# Substitutions in a minibinder against a START-like protein

The target is a putative START-like domain-containing protein from Rosoideae.

Target sequence: MAQIAKIESHAELKSSAEKFYGFFKNNMSSFVQMFPQIFKNFEVVGGGEIRAGSVTKWTYDIGEGVMAAKIKIQALDDGNTSITFLVFEGDLLKVYNSFKAKLQLTKAGNGGSIVKWTLEFEKANANSPDPKIYAEQAIKVSKGIDAYLGRA

Starting minibinder: PEIPESLDFSNFTPEDLEAFREDWAALEEAYERGEATLYSIVSFAFRFMDLDDNDDFFDELFDLFGDNAQ

Predicted complex (target, then binder):
Amino acid sequence: MAQIAKIESHAELKSSAEKFYGFFKNNMSSFVQMFPQIFKNFEVVGGGEIRAGSVTKWTYDIGEGVMAAKIKIQALDDGNTSITFLVFEGDLLKVYNSFKAKLQLTKAGNGGSIVKWTLEFEKANANSPDPKIYAEQAIKVSKGIDAYLGRA
Amino acid sequence: PEIPESLDFSNFTPEDLEAFREDWAALEEAYERGEATLYSIVSFAFRFMDLDDNDDFFDELFDLFGDNAQ
Repeated sequence: MAQIAKIESHAELKSSAEKFYGFFKNNMSSFVQMFPQIFKNFEVVGGGEIRAGSVTKWTYDIGEGVMAAKIKIQALDDGNTSITFLVFEGDLLKVYNSFKAKLQLTKAGNGGSIVKWTLEFEKANANSPDPKIYAEQAIKVSKGIDAYLGRA
Repeated sequence: PEIPESLDFSNFTPEDLEAFREDWAALEEAYERGEATLYSIVSFAFRFMDLDDNDDFFDELFDLFGDNAQ
């Protein structure tokens, strides 16, 4: 019986929750320049700013060749500094029947924050792996953004 | 800027170390011309952070290259 599974990862950041969240929400198009080893293309369908209900198109390479995905911004909560990404089309859905990612920032001491990535997924078959590489890369990207924000 | 002595290359293969040196030289040239960008520093650090067991890797690179970046 297929079931929804969840994995989480987190890191402490020097940036405030609000600063990191705002950058992530408003600057995903920059990821192609900042992290070209992973992100190859990014597009908001219809253009404009990211908001709840926005559809985005990504081309990326997580180390297994170039893949494509369409991702809906399922929830965007400025007050709690969280974003939920729903993958609804793409190569990932050959491996998973469902796949969501949630970005959450919370306050830490000394003005910093904790970034948490939660991946919620249903494996398409018994041989589908846990998506640990996605969680790992999400944390690395978060650390890269944090370092950038400390200098920008 | 010179490669910091604090960077730990013990996990690098000869091929990884060659790639690092090539990309470092390119970043150093861009820095000397005032053409390095903050994004390019991030991109370099991201490429090699898995191979380097230094938690402060990004900070060290920004200290070296960031004062002349855009």

All structures and binding outcomes here are computed, and none has been checked by experiment.

## A to V at position 36, L to Y at position 38

Here is what these substitutions do: they raise predicted affinity. Binder position 36 lies in a loop and makes no lasting target contact either way. In helix 2, L38 rests against the target's Y148, R151 and A152, while Y38 keeps Y148 and A152 but leaves R151. An aromatic ring may suit the neighboring Y148, though neither substitution is tested alone. This mutant becomes the parent, the design on which further substitutions are made.

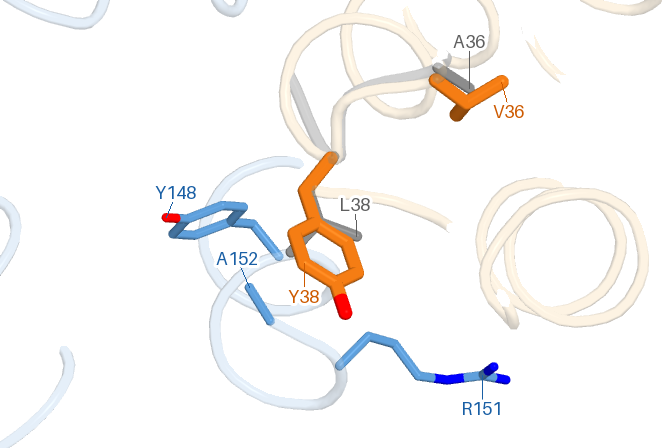
L to Y at 38 and A to V at 36, with target Y148, R151 and A152; old side chains are gray, new ones orange and target residues blue. Dashes in these pictures mark polar contacts in a single prediction; the text follows the consensus of the predictions, so the two can differ.

## R to Y at position 47, F to Y at position 62

By the model's reckoning, this mutant binds far more weakly than the parent. The parent's R47, in helix 2, lies against target Q37, and its F62, in helix 3, against A147 and R151. The mutant cannot be placed reliably on the target, so no new contacts show which tyrosine is responsible. The parent stays.

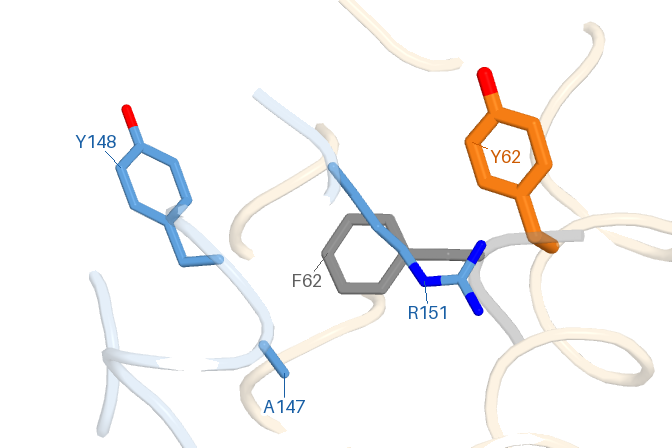
F to Y at 62, with target A147, Y148 and R151.

## F to L at position 46, F to A at position 58

This pair is flagged for a large predicted loss of affinity. Binder F46, in helix 2, sits among target F35, I38, K140 and V141, while F58, in helix 3, covers K143, G144 and A147. With both rings gone, no trustworthy binding mode emerges. Too little nonpolar surface is probably left to bury, and the mutant is dropped.

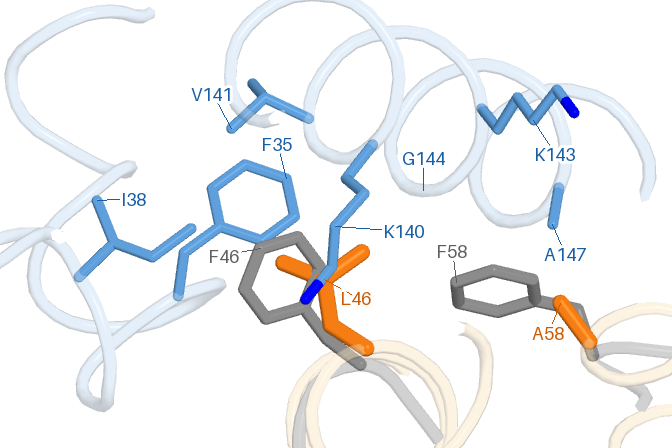
F to L at 46 and F to A at 58, with target F35, I38, K140, V141, K143, G144 and A147.

## D to L at position 59

The computed verdict on this substitution is that it destabilizes binding. In helix 3, binder D59 forms salt bridges with target K14 and R151, plus a backbone hydrogen bond with R151. L59 only grazes K14. Leucine has no charge to offer these basic residues, which likely explains the loss. D59 is kept.

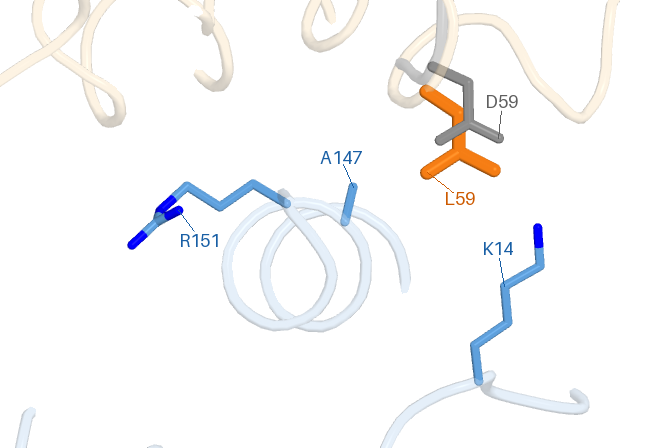
D to L at 59, with target K14, A147 and R151.

## F to Y at position 58

Tyrosine here raises predicted affinity. The ring still covers target G144 and A147 but leaves K143, while binder V42 loses target M34 and binder F62 loses A147. These contacts do not explain the gain, and the new hydroxyl shows no hydrogen bond. The mutant becomes the parent.

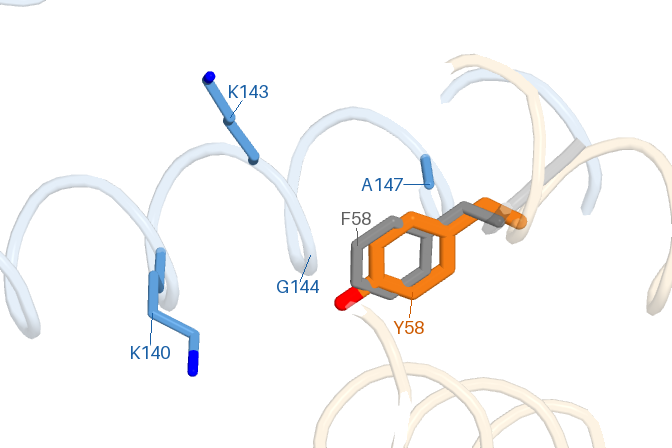
F to Y at 58, with target K140, K143, G144 and A147.

## S to A at position 43

In the model, the alanine mutant is a far weaker binder than the parent. Binder S43, in helix 2, fits against target P36, whereas the mutant has no dependable placement. Only a hydroxyl is removed, so that small polar group appears to matter, although the parent's contacts do not show how. S43 stays.

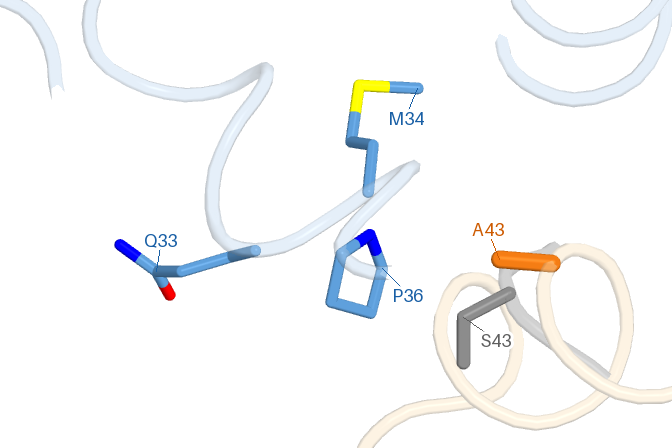
S to A at 43, laid onto the parent's pose, with target Q33, M34 and P36.

## Y to V at position 58

Valine draws a flag for a large predicted drop in affinity. Binder Y58 spans target G144 and A147, but V58 reaches only A147. Glycine, having no side chain, leaves a flat spot on a helix that a ring can cover and a short, branched residue probably cannot. The parent keeps Y58.

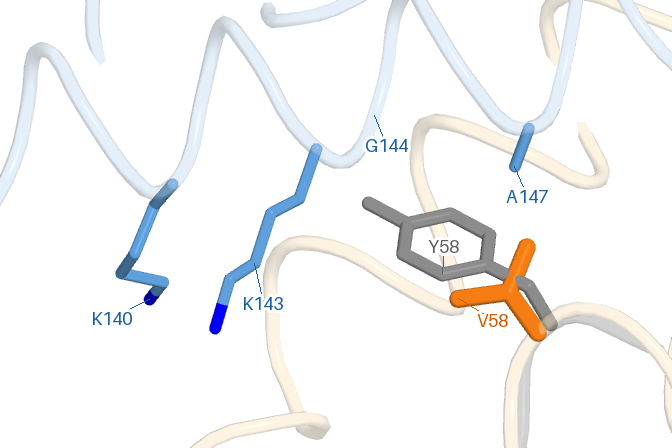
Y to V at 58, with target K140, K143, G144 and A147.

## V to A at position 42, F to Y at position 46

Together these substitutions are computed to destabilize binding. In helix 2, binder V42 touches target F35 and Y148, while A42 meets only M34. Y46 keeps F35, I38 and K140, trades V141 for Q37, and hydrogen-bonds to Q137.

Elsewhere, binder Y58 gains K143 and a hydrogen bond to the K140 backbone, F62 regains A147, and Y39 loses its hydrogen bond to target S30. The new polar contacts may not repay the lost nonpolar packing. The parent stands.

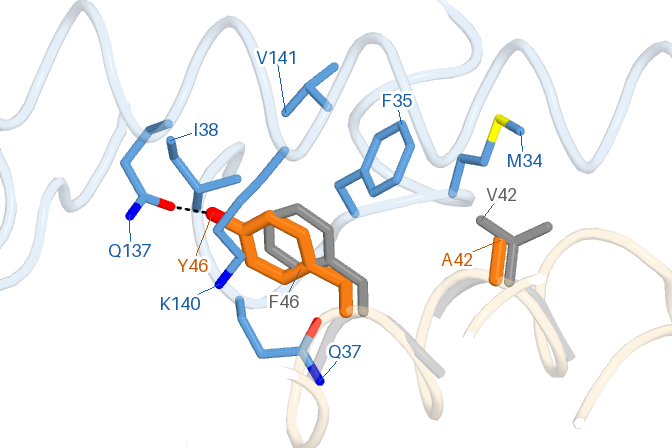
F to Y at 46 and V to A at 42, with target M34, F35, Q37, I38, Q137, K140 and V141.

## E to D at position 28, R to K at position 47

The effect of these conservative substitutions is higher predicted affinity. Binder position 28, in helix 1, has no persistent target contact with either residue, and K47 lies against target Q37 as arginine did. Binder F62 regains A147, while D59 loses its backbone hydrogen bond with R151. These shifts give no clear cause for the gain. Both substitutions pass into the new parent.

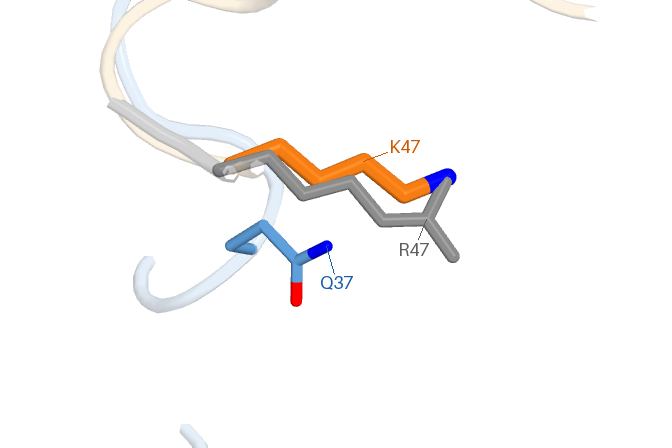
R to K at 47, with target Q37.

## K to M at position 47, D to E at position 59

The model rates this mutant a much weaker binder than the parent. Binder K47 meets target Q37 and D59 pairs with K14 and R151, but the mutant's position on the target is uncertain. Methionine removes a charge beside a polar residue, and glutamate moves a carboxylate outward. Either could be the cause, and neither is kept.

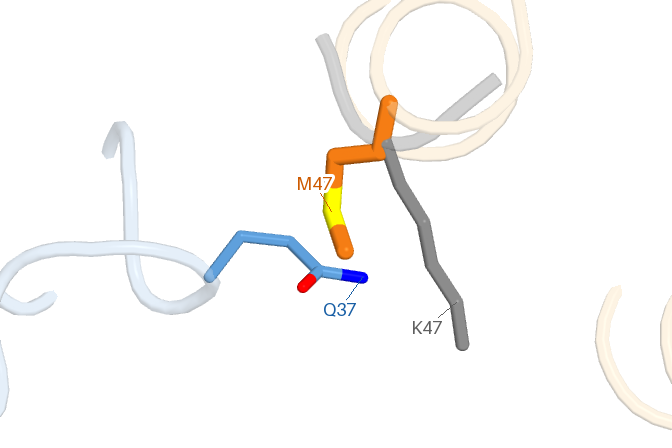
K to M at 47, laid onto the parent's pose, with target Q37.

## Y to E at position 39

Glutamate is flagged as making little difference to predicted affinity. In helix 2, binder Y39 hydrogen-bonds to target S30 and rests against S30, Q33, M34 and Y148. E39 gives up S30, keeps the others and hydrogen-bonds to Y148, while binder F46 gains a backbone hydrogen bond with K140. The new bonds may offset the lost one. The parent is unchanged.

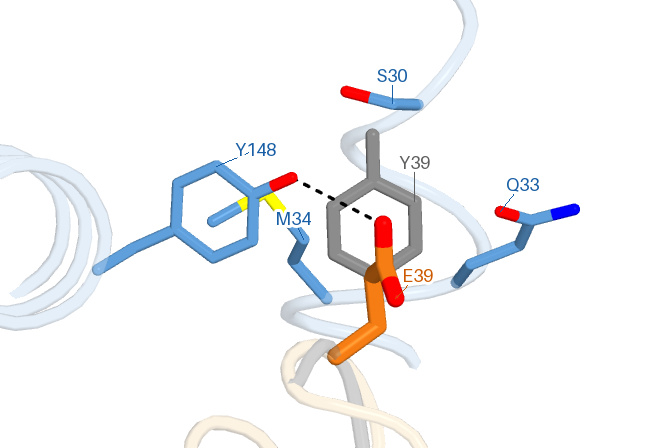
Y to E at 39, with target S30, Q33, M34 and Y148.

## Y to H at position 39, F to Y at position 62

The modelled verdict on this pair is strongly destabilizing for binding. Binder H39 keeps target Q33, M34 and Y148 but loses S30, and Y62 touches A147 and R151 as phenylalanine did. Since E39 also lost S30 without harm, suspicion falls on the new hydroxyl at 62, though histidine makes no replacement hydrogen bond and may contribute. Both are discarded.

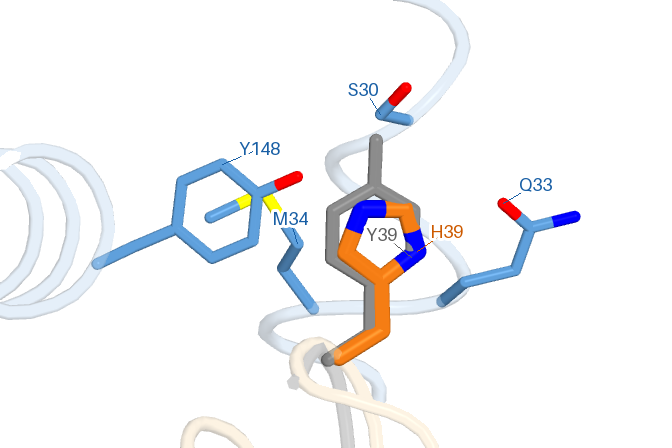
Y to H at 39, with target S30, Q33, M34 and Y148.

## E to R at position 22

This charge reversal leaves predicted affinity about where it was. Binder position 22, in helix 1, makes no sustained target contact as either residue, which probably explains the indifference. The parent keeps E22.

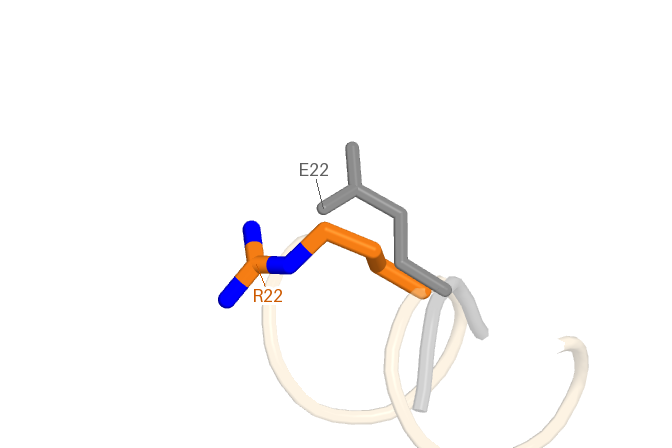
E to R at 22, with no target residue close enough to draw.

## Y to P at position 38, D to F at position 55

By the model's estimate, this mutant binds more strongly than the parent. Binder P38 touches target Y148 and A152 as tyrosine did, and loop position 55 has no steady contact before or after. Binder F46 gains a backbone hydrogen bond with K140, while Y39 loses its hydrogen bond to S30, D59 its salt bridge to K14, and F62 its contact with A147.

Proline is often tolerated near the start of a helix and may stiffen helix 2, but neither the contacts nor the pairing settles the cause. The mutant becomes the parent.

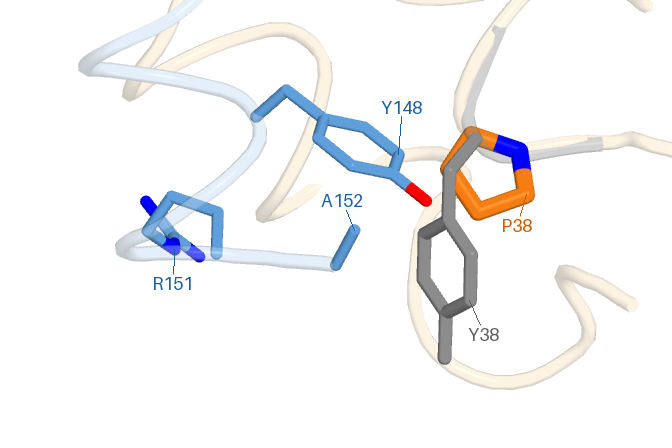
Y to P at 38, with target Y148, R151 and A152.

## K to Q at position 47, D to N at position 63

These amides are flagged for a predicted loss of affinity. Binder Q47 still meets target Q37, and Y39 recovers its hydrogen bond to S30. In helix 3, the salt bridge from D63 to target R151 becomes a hydrogen bond from N63. Losing that charge pair is a plausible cause, though position 47 loses its charge too. The parent stays.

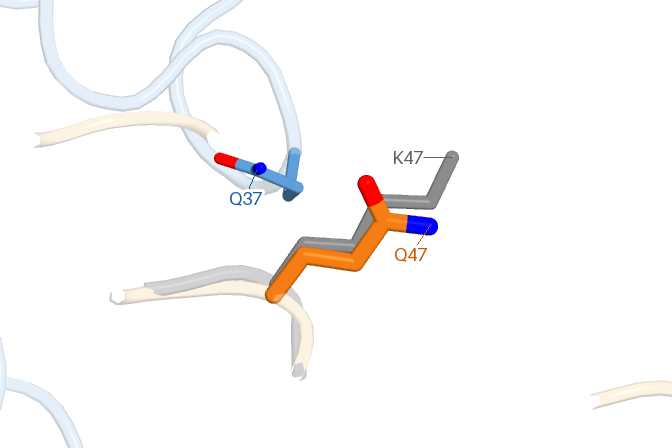
K to Q at 47, with target Q37.

## F to N at position 46, D to E at position 59

The computed verdict here is severely destabilizing for binding. The parent's F46 nestles among target F35, I38, K140 and V141, and its D59 pairs with R151. The mutant yields no credible complex. Small, polar asparagine seems ill suited to that largely nonpolar patch, but E59 also appeared in an earlier mutant that could not be placed. Neither is carried forward.

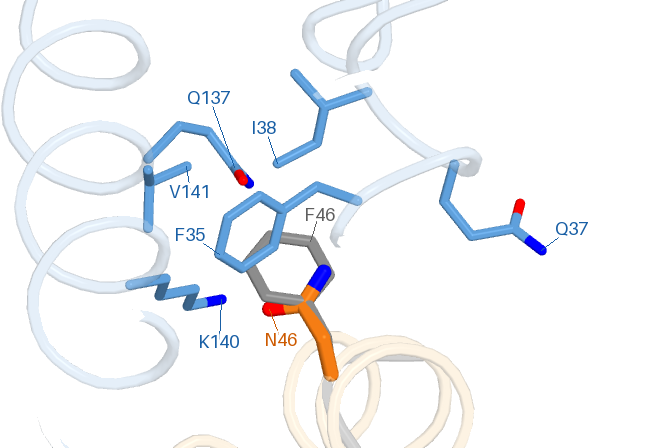
F to N at 46, with target F35, Q37, I38, Q137, K140 and V141.

## F to I at position 46, D to S at position 59

These substitutions lower predicted affinity. Binder I46 keeps the ring's packing partners but loses the backbone hydrogen bond with target K140, and S59 merely brushes R151 where aspartate made a salt bridge. Binder V42 loses Y148, F62 regains A147, and Y58 gains K143 and a hydrogen bond to the K140 backbone. The lost charge could explain the result, as with L59, though isoleucine may share the cost. The parent is retained.

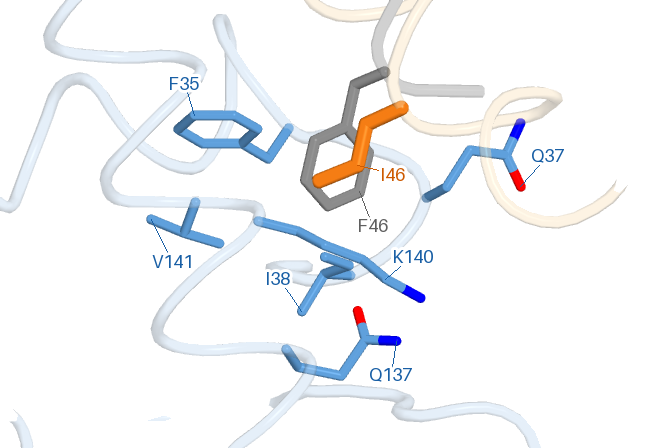
F to I at 46, with target F35, Q37, I38, Q137, K140 and V141.

## Y to Q at position 39, F to Y at position 62

As modelled, this mutant is a far weaker binder than the parent. Binder Q39 keeps only target M34, losing S30, Q33 and Y148. Y62 still touches R151, hydrogen-bonds to its backbone and reaches A152, but binder V42 loses G144 and F46 loses its backbone hydrogen bond with K140. Thinner packing along helix 2 may outweigh the new bond. The parent stands.

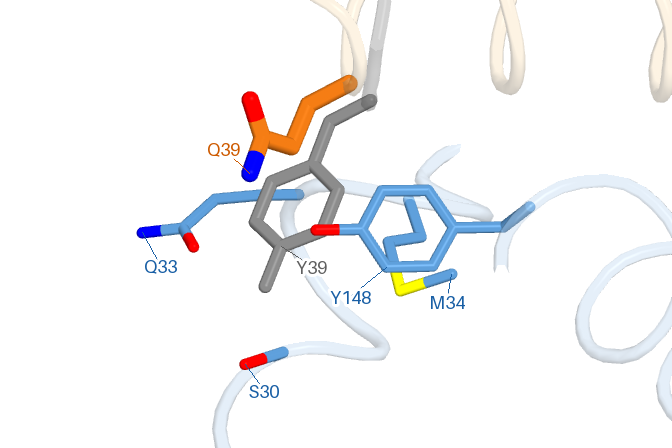
Y to Q at 39, with target S30, Q33, M34 and Y148.

## What this target wants from a binder

The best design is the mutant that introduced P38 and F55, which also carries D28, V36, K47 and Y58. It is predicted to bind far better than the starting minibinder, with a confidently modelled interface.

Final sequence: PEIPESLDFSNFTPEDLEAFREDWAALDEAYERGEVTPYSIVSFAFKFMDLDDNFDFYDELFDLFGDNAQ

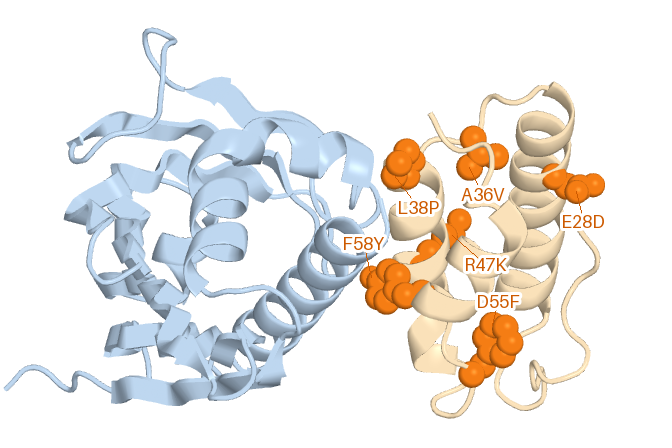
The final complex, with the target pale blue, the binder pale orange and side chains that differ from the start as orange spheres.

The predictions favor a nonpolar center on binder helix 2, with V42 against target F35, G144 and Y148, and F46 among F35, I38, K140 and V141. Beside it, they favor serine at 43 against P36. Binder P38 meets Y148 and A152, position 39 takes tyrosine or glutamate, and lysine serves at 47 beside Q37. Binder M49 and D50, never varied, engage K140 by packing and a salt bridge, respectively.

On helix 3, the predictions favor an aromatic ring at 58, preferably tyrosine, over target G144 and A147. Around target R151, they favor phenylalanine at 62 and aspartates at 59 and 63.

The clearest things to avoid, each predicted to weaken binding on its own, are alanine at 43, valine at 58 and leucine at 59. Replacing F46, shrinking V42, neutralizing D63, or introducing E59 or Y62 also fares poorly in the predictions, though always alongside another substitution.